Biochemist: The target is the small hydrophilic protein from an unclassified Streptomyces: MTMGDEAAQQRKESEQRLLKAEHEVLGRENDLKDALRGDDPEAITRFRERLGEARRGLRNARGALER

The starting antibody Fv, numbered sequentially along each chain, is: VH: EVQLQQSGAELVKPGASVKLSCKASGYTFTNHTMHWVKQRPGQGLEWIGLILPAFDDAYYNEKFKTRATLTVDKSSSTAYMQLSSLTSEDSAVYYCARPTLILILAVFDVWGTGTTVTVSS VL: QIVLTQSPALMAASPGEKVTITCSVSSSVDTGTLHWYQQKSETSPKPWIYGTSNLASGVPIRFSGSGSGTSYSLTISSLEAEDAATYYCQQAELGSSTFGGGTKLEIK

Predicted complex (target, then binder):
Amino acid sequence: MTMGDEAAQQRKESEQRLLKAEHEVLGRENDLKDALRGDDPEAITRFRERLGEARRGLRNARGALER
Amino acid sequence: EVQLQQSGAELVKPGASVKLSCKASGYTFTNHTMHWVKQRPGQGLEWIGLILPAFDDAYYNEKFKTRATLTVDKSSSTAYMQLSSLTSEDSAVYYCARPTLILILAVFDVWGTGTTVTVSS
Amino acid sequence: QIVLTQSPALMAASPGEKVTITCSVSSSVDTGTLHWYQQKSETSPKPWIYGTSNLASGVPIRFSGSGSGTSYSLTISSLEAEDAATYYCQQAELGSSTFGGGTKLEIK
């Protein structure tokens, strides 16, 4: 295992964490769309909060990959 | 070299379904999303949706949500799009495309070869 | 929701001329989400300019991109015959992507 191989492995792991964070955001965006379509105020509020959390997670995963 | 090889042209009748394939090579299939884009002759590009192969989970443009189905076969690194209830409006070239991992960009850095679908009675 | 309007839809210019193609976006967007593609006859689109102003690999330096907010442009400083193509702008976010209608650029 070289220093180059270790860096490549770390990048792959960061890419996988990013993809997972993207998946979370996409799921929460879908949940919010469904709640809006159903005009359910409690669900709308809940999924807005969850979407905010997912977006923060995505920003963190992007920052880790960019470093 | 990263490549997306798409299936051959399709000639189909109105009301039928079609399933298009996109075989990926040269990269880790499960580390990227895969997108599908429609292009009608003389018209622009229209985004259909995306799938995350790692999770086998798909997300759609509302315009296509009721008729398009995106799937993958991870063992063959192949993405599929099925489009049902075809009309003449569906006659187009369909592309698969992979975005970059440079994240806020979401630019499609690799495009498939395209599959022409012709819907005629 | 977001609408991208490209102008002009069709244009012709002579070799050596400066060409500017515009992309209007219906609401303000982050410059990092605005991209351009070149598509030649019978081929797939190619990434051309990403994040408003960054040239994709292999793109000649006579191309440049600029803009912010709702107004973006692609410029060719001195047109060459090989630049005949259709250019598309794209606004891309996670889970949503919209393209402009395209600008077909022909050589006189």

Structural biologist: All the structures here are computed, and every outcome is judged from a predicted interface rather than measured.

Biochemist: Heavy L50 rests against target L26, and heavy D57 hydrogen-bonds to target H23. Tell me plainly whether heavy L50Y/D57S helps or harms predicted binding.

Structural biologist: It harms it badly, and no reliable binding arrangement emerges. Tyrosine may crowd the leucine's space, or serine may fall short of the histidine, but the swaps can't be judged separately.

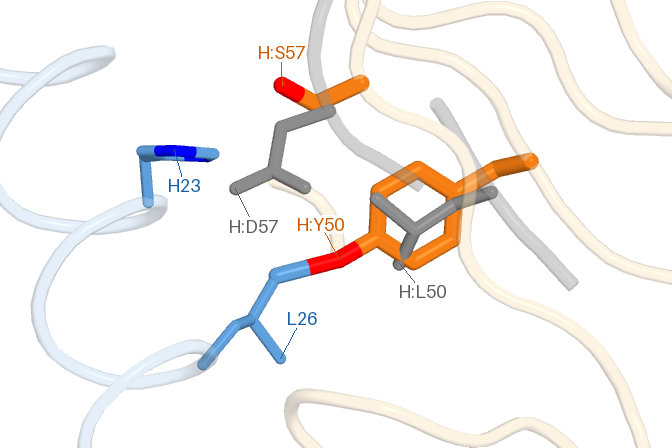
Heavy L50Y/D57S near target H23 and L26, with old side chains gray, new ones orange and target residues blue. Here and below, any dashes link polar atoms that lie close in one sampled model; the discussion ignores those that don't recur across predictions.

Biochemist: Back at the start, heavy L50 meets target L26, while heavy L103 grazes target R62. What does heavy L50G/L103F do to predicted affinity?

Structural biologist: Lowers it sharply. The antibody can't be placed with confidence. Glycine removes a hydrophobic side chain and phenylalanine adds bulk, either of which could spoil the fit.

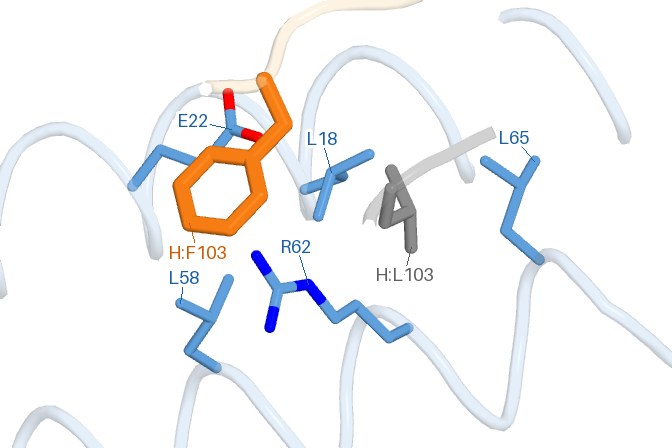
Heavy L103F laid onto the earlier design's pose, with target L18, E22, L58, R62 and L65.

Biochemist: Heavy F55 covers target L19, K20 and H23, and heavy L101 touches target E15. Is modelled binding worse or better with heavy F55L/L101I?

Structural biologist: Far worse, with no dependable pose. Both swaps keep the side chains hydrophobic, which suggests that shape matters too: leucine lacks a flat ring, and isoleucine branches closer to the backbone.

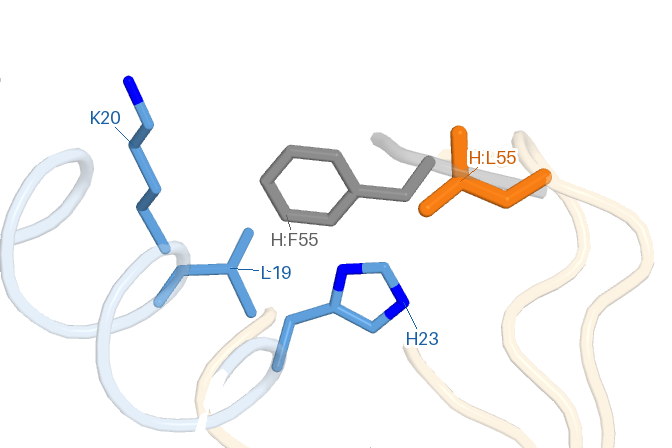
Heavy F55L with target L19, K20 and H23.

Biochemist: Heavy L52 contacts target L19, H23 and L26, heavy I104 contacts target R62, and heavy A106 has no consistent partner. True or false: heavy L52F/I104T/A106R would boost predicted affinity.

Structural biologist: True, it goes up, and this variant becomes the incumbent. Heavy F52 keeps the leucine's contacts and adds target E22, which also forms a salt bridge with heavy R106. Heavy T104 still meets target R62. Broader packing and charge pairing are both plausible contributors.

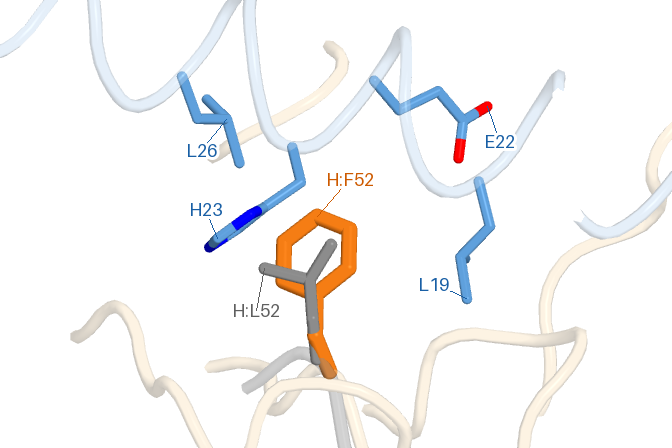
Heavy L52F with target L19, E22, H23 and L26.

Biochemist: In this incumbent, heavy F55 covers target L19, K20 and H23, heavy D57 hydrogen-bonds to that histidine, and heavy L103 touches target E66. Does heavy F55G/D57V/L103P help or harm?

Structural biologist: It harms predicted binding. Heavy V57 leans on target H23 and heavy N31 picks up target Q16, but heavy G55 and P103 make no lasting contact. The lost packing and hydrogen bond probably outweigh the additions.

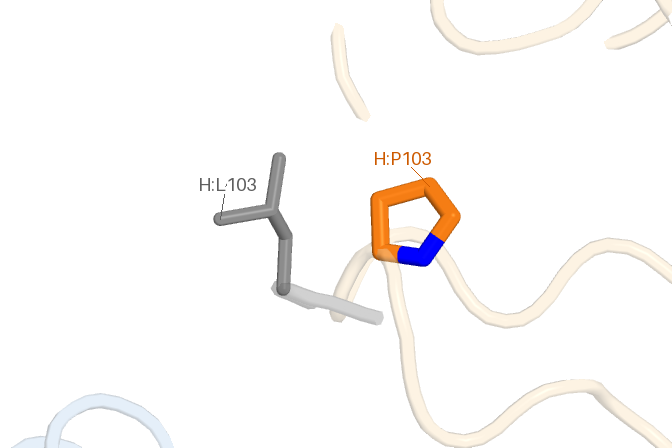
Heavy L103P, with the old binder laid onto the new pose and no target residue near enough to draw.

Biochemist: Heavy A54 only brushes target L19, next to heavy F55 on target L19, K20 and H23. Tell me what heavy A54V/F55D does to affinity.

Structural biologist: Lowers it greatly in the prediction, leaving no trustworthy pose. Aspartate might seem a partner for target K20, but it offers little surface for packing. The larger valine could also interfere.

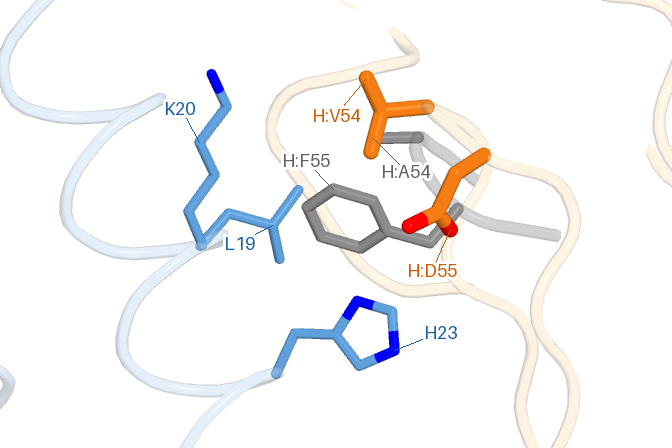
Heavy A54V/F55D with target L19, K20 and H23.

Biochemist: Heavy L101 now lies against target E15, L18 and L65, and light L94 against target E22, V25 and L26. Is binding worse or better with heavy L101R/light L94E?

Structural biologist: Worse, as modelled. Heavy R101 hydrogen-bonds to the backbone of target E15 and touches target L19. Light E94 meets target V25 and L58 and forms a salt bridge with target R62, but sits near the negative target E29. Heavy K65 also nears the positive target R37, while heavy N31 loses its bond to target E15 and heavy T104 leaves target R62. Repulsion and lost contacts likely cost more than the bridge returns.

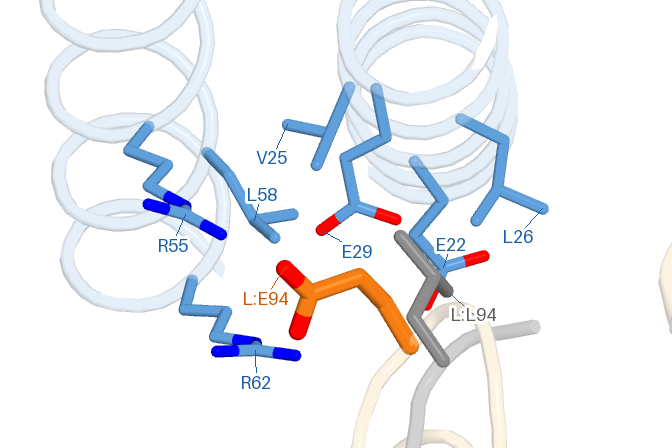
Light L94E with target E22, V25, L26, E29, R55, L58 and R62.

Biochemist: Heavy F52 and F55 together cover target L19, K20, E22, H23 and L26. True or false: heavy F52I/F55R would boost affinity.

Structural biologist: False; predicted affinity falls steeply, and no convincing complex forms. Removing both rings presumably takes away much of the surface that fits this helix.

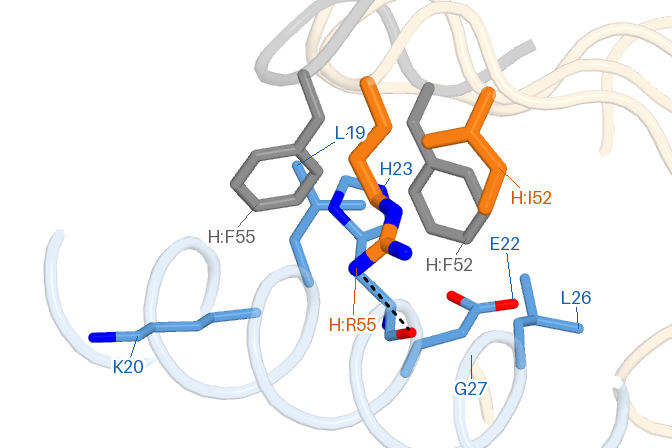
Heavy F52I/F55R with target L19, K20, E22, H23, L26 and G27.

Biochemist: Heavy N31 hydrogen-bonds to target E15 and the backbone of target K12. Heavy Y59 rests on target L26, and heavy L103 on target E66. Does heavy N31K/Y59V/L103R help or harm?

Structural biologist: It harms computed binding severely. Heavy K31 and R103 form salt bridges with target E15 and E66 respectively, but heavy V59 loses touch and the pose shifts. Water competes for charged groups, so these bridges may be poor compensation for the tyrosine's packing.

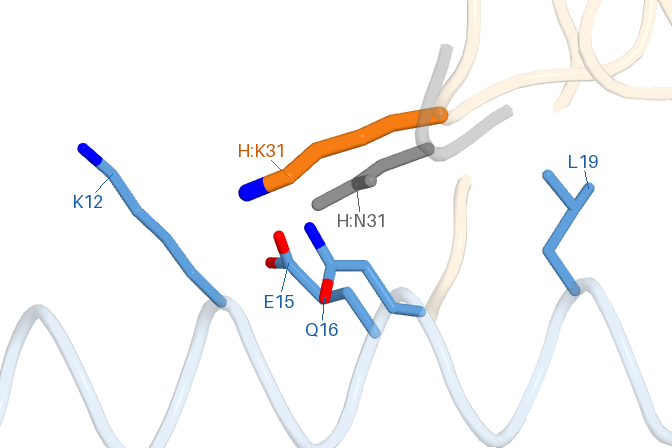
Heavy N31K with target K12, E15, Q16 and L19.

Biochemist: Heavy N31 has those bonds to target K12 and E15, while heavy T33 skims target L19 and heavy I102 skims target E66. What does heavy N31Q/T33W/I102N do to expected affinity?

Structural biologist: Lowers it a great deal. Heavy W33 hydrogen-bonds to target E22 and presses against it and target L26. However, heavy Q31 makes only glancing contacts, heavy N102 has no steady ones, and heavy F55 comes off target L19. The bulky tryptophan may gain its contacts at its neighbors' expense, though the lost hydrogen bonds could matter as much.

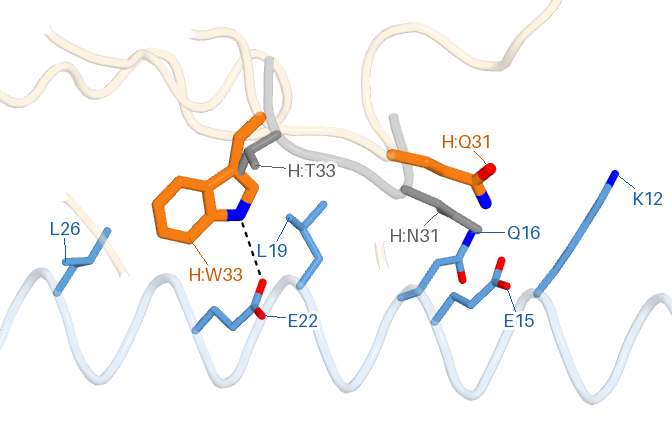
Heavy N31Q/T33W with target K12, E15, Q16, L19, E22 and L26.

Biochemist: Heavy H32 hardly reaches target L19, and heavy R106 pairs with target E22. Is predicted binding worse or better with heavy H32N/R106K?

Structural biologist: Better, so both swaps carry forward. Heavy K106 keeps the salt bridge, and heavy N32 remains marginal. Heavy N31 gains a hydrogen bond to target Q16, while heavy L101 leaves target E15. These modest changes don't clearly explain the gain.

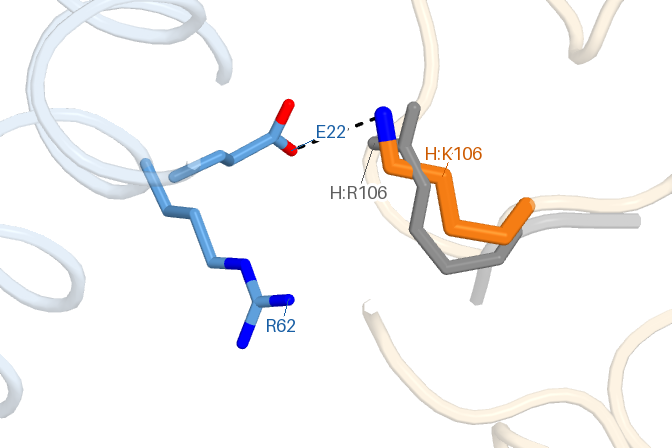
Heavy R106K with target E22 and R62.

Biochemist: Heavy F52 spans target L19, E22, H23 and L26. Heavy T104 touches target R62 and now hydrogen-bonds to target E66, and light L94 meets target E22, V25 and L26. True or false: heavy F52V/T104I with light L94P would boost affinity.

Structural biologist: False; computed affinity goes down. Heavy V52 keeps target L19 and H23, heavy I104 keeps target R62, and light P94 keeps only target V25. Thinner coverage of target E22 and L26 is a likely cause, despite gains elsewhere that include heavy L50 on target L26 and a salt bridge from heavy E62 to target R37.

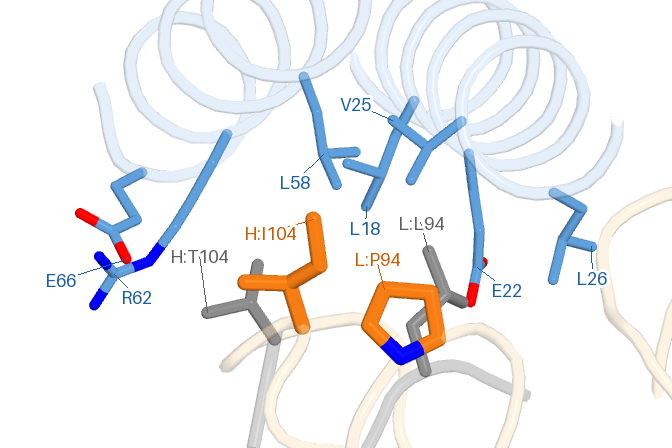
Light L94P and heavy T104I with target L18, E22, V25, L26, L58, R62 and E66.

Biochemist: Heavy N32 grazes target L19, and heavy T104 engages target R62 and E66. Tell me plainly whether heavy N32I/T104E helps or harms predicted binding.

Structural biologist: Neither, really, so the incumbent stays. Heavy I32 has no regular partner, and heavy E104 just brushes target R59. The pose shifts, with heavy N31 and A54 settling on target L19 as heavy F55 leaves target K20. Gains and losses may roughly cancel.

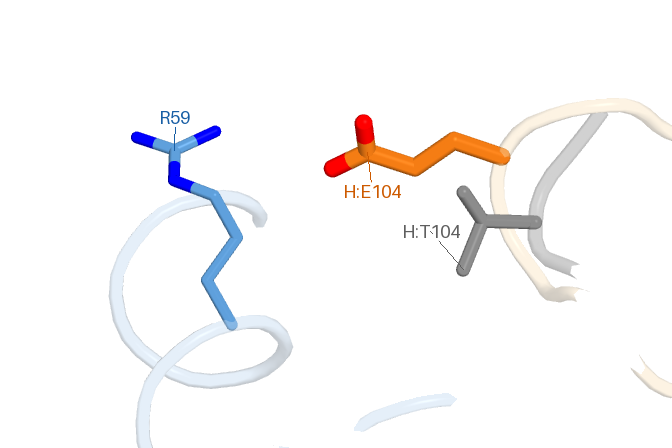
Heavy T104E with target R59, the old binder laid onto the new pose.

Biochemist: Heavy D57 hydrogen-bonds to target H23 and rests against it, while heavy I102 has no stable contact. What does heavy D57N/I102V do to affinity?

Structural biologist: Leaves it about unchanged in the prediction, and neither swap is kept. Heavy N57 preserves the hydrogen bond, suggesting that it needs no negative charge. Heavy V102 stays unengaged.

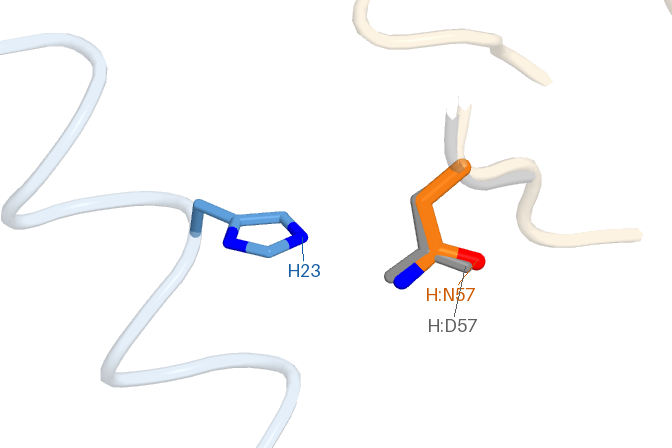
Heavy D57N with target H23.

Biochemist: Heavy T28 lightly touches target K12, as light G95 does target L26. Is modelled binding worse or better with heavy T28Q/light G95Y?

Structural biologist: Worse. Heavy Q28 remains peripheral, and light Y95 lies against target L26 and E29. But heavy D57 and Y59 lose their packing against target H23, and heavy N31 loses its bond to target Q16. Replacing a flexible glycine with a large ring may disturb the surrounding fit.

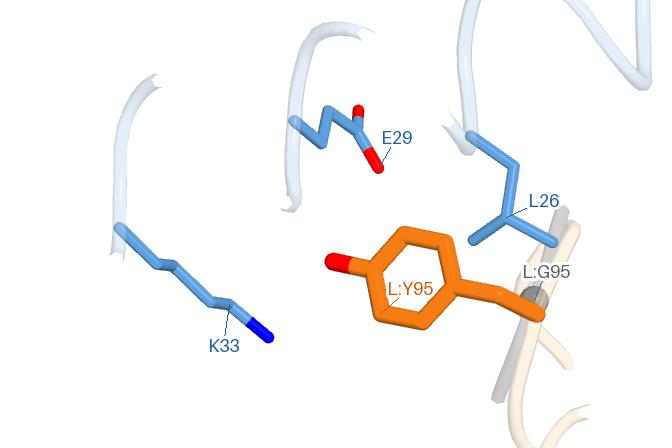
Light G95Y with target L26, E29 and K33.

Biochemist: Heavy N31 touches and hydrogen-bonds to target Q16, and heavy D57 does likewise with target H23. True or false: heavy N31S/D57Y would boost affinity.

Structural biologist: True, predicted affinity goes up, making this the incumbent. Heavy S31 merely grazes target L19, but heavy Y57 lies over target H23 and G27 and hydrogen-bonds to target N30. Heavy Y59 trades its contact with target H23 for hydrogen bonds to target E29 and K33, and heavy L50 meets target L26. The target's glycine probably leaves room for a ring against the helix, although the serine could contribute too.

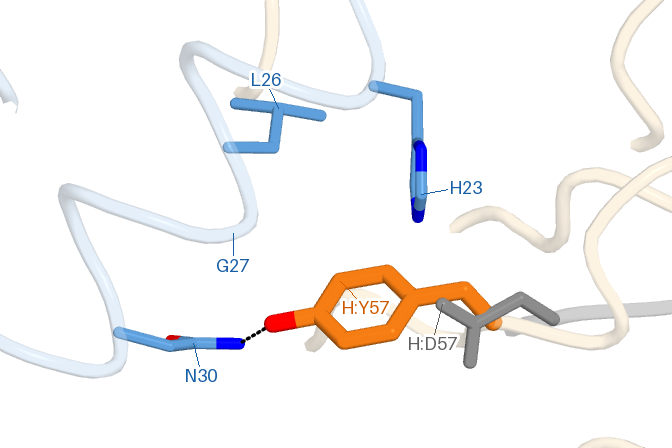
Heavy D57Y with target H23, L26, G27 and N30.

Biochemist: With heavy S31 grazing target L19 and heavy F55 covering target L19, K20 and H23, does heavy S31K/F55W help or harm?

Structural biologist: Neither, really; predicted binding stays about level and the incumbent stands. Heavy K31 reaches target Q16, and heavy W55 covers the same residues as phenylalanine. A larger aromatic appears tolerated here, without an evident benefit.

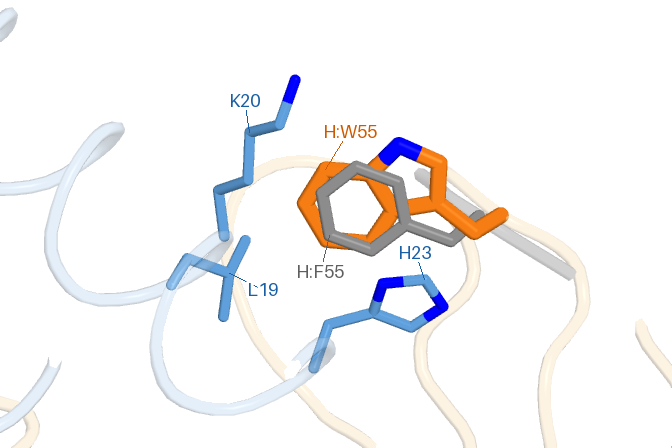
Heavy F55W with target L19, K20 and H23.

Biochemist: Which design comes out best overall?

Structural biologist: The one carrying heavy N31S/H32N/L52F/D57Y/I104T/A106K, with the light chain unchanged. Its interface is confidently modelled, and it is predicted to bind far better than the start: VH: EVQLQQSGAELVKPGASVKLSCKASGYTFTSNTMHWVKQRPGQGLEWIGLIFPAFDYAYYNEKFKTRATLTVDKSSSTAYMQLSSLTSEDSAVYYCARPTLILTLKVFDVWGTGTTVTVSS VL: QIVLTQSPALMAASPGEKVTITCSVSSSVDTGTLHWYQQKSETSPKPWIYGTSNLASGVPIRFSGSGSGTSYSLTISSLEAEDAATYYCQQAELGSSTFGGGTKLEIK

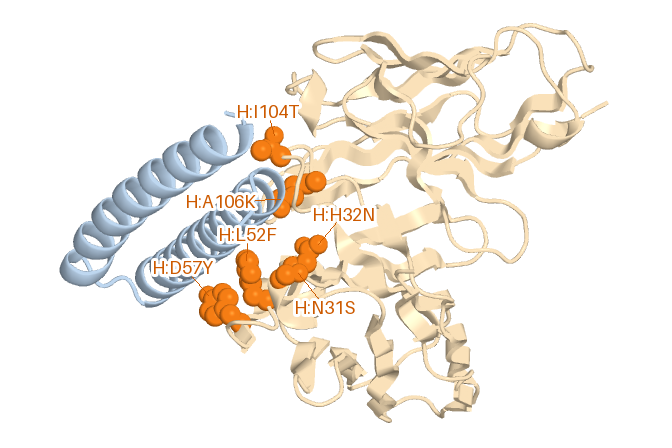
The whole final complex, target pale blue and binder pale orange, with side chains that differ from the start as orange spheres.

Biochemist: So what does this target want from a binder?

Structural biologist: The predictions favor aromatic side chains from the second heavy-chain binding loop, laid along the target helix from L19 to K33. That means phenylalanine at heavy 52, phenylalanine or tryptophan at heavy 55, and tyrosines at heavy 57 and 59, where they combine packing with hydrogen bonds. They also favor leucines at heavy 50 and light 94 around target L26, and lysine or arginine at heavy 106 facing target E22. Heavy 104, near target R62, seems more forgiving.

They disfavor trading those rings for small, aliphatic or charged side chains, giving up packing to gain salt bridges, and adding bulk at heavy 33, heavy 50 or light 95. Every variant combines swaps, so each preference is an inference, but the favored designs consistently preserve the packing around target L19, H23 and L26 and build outward from it.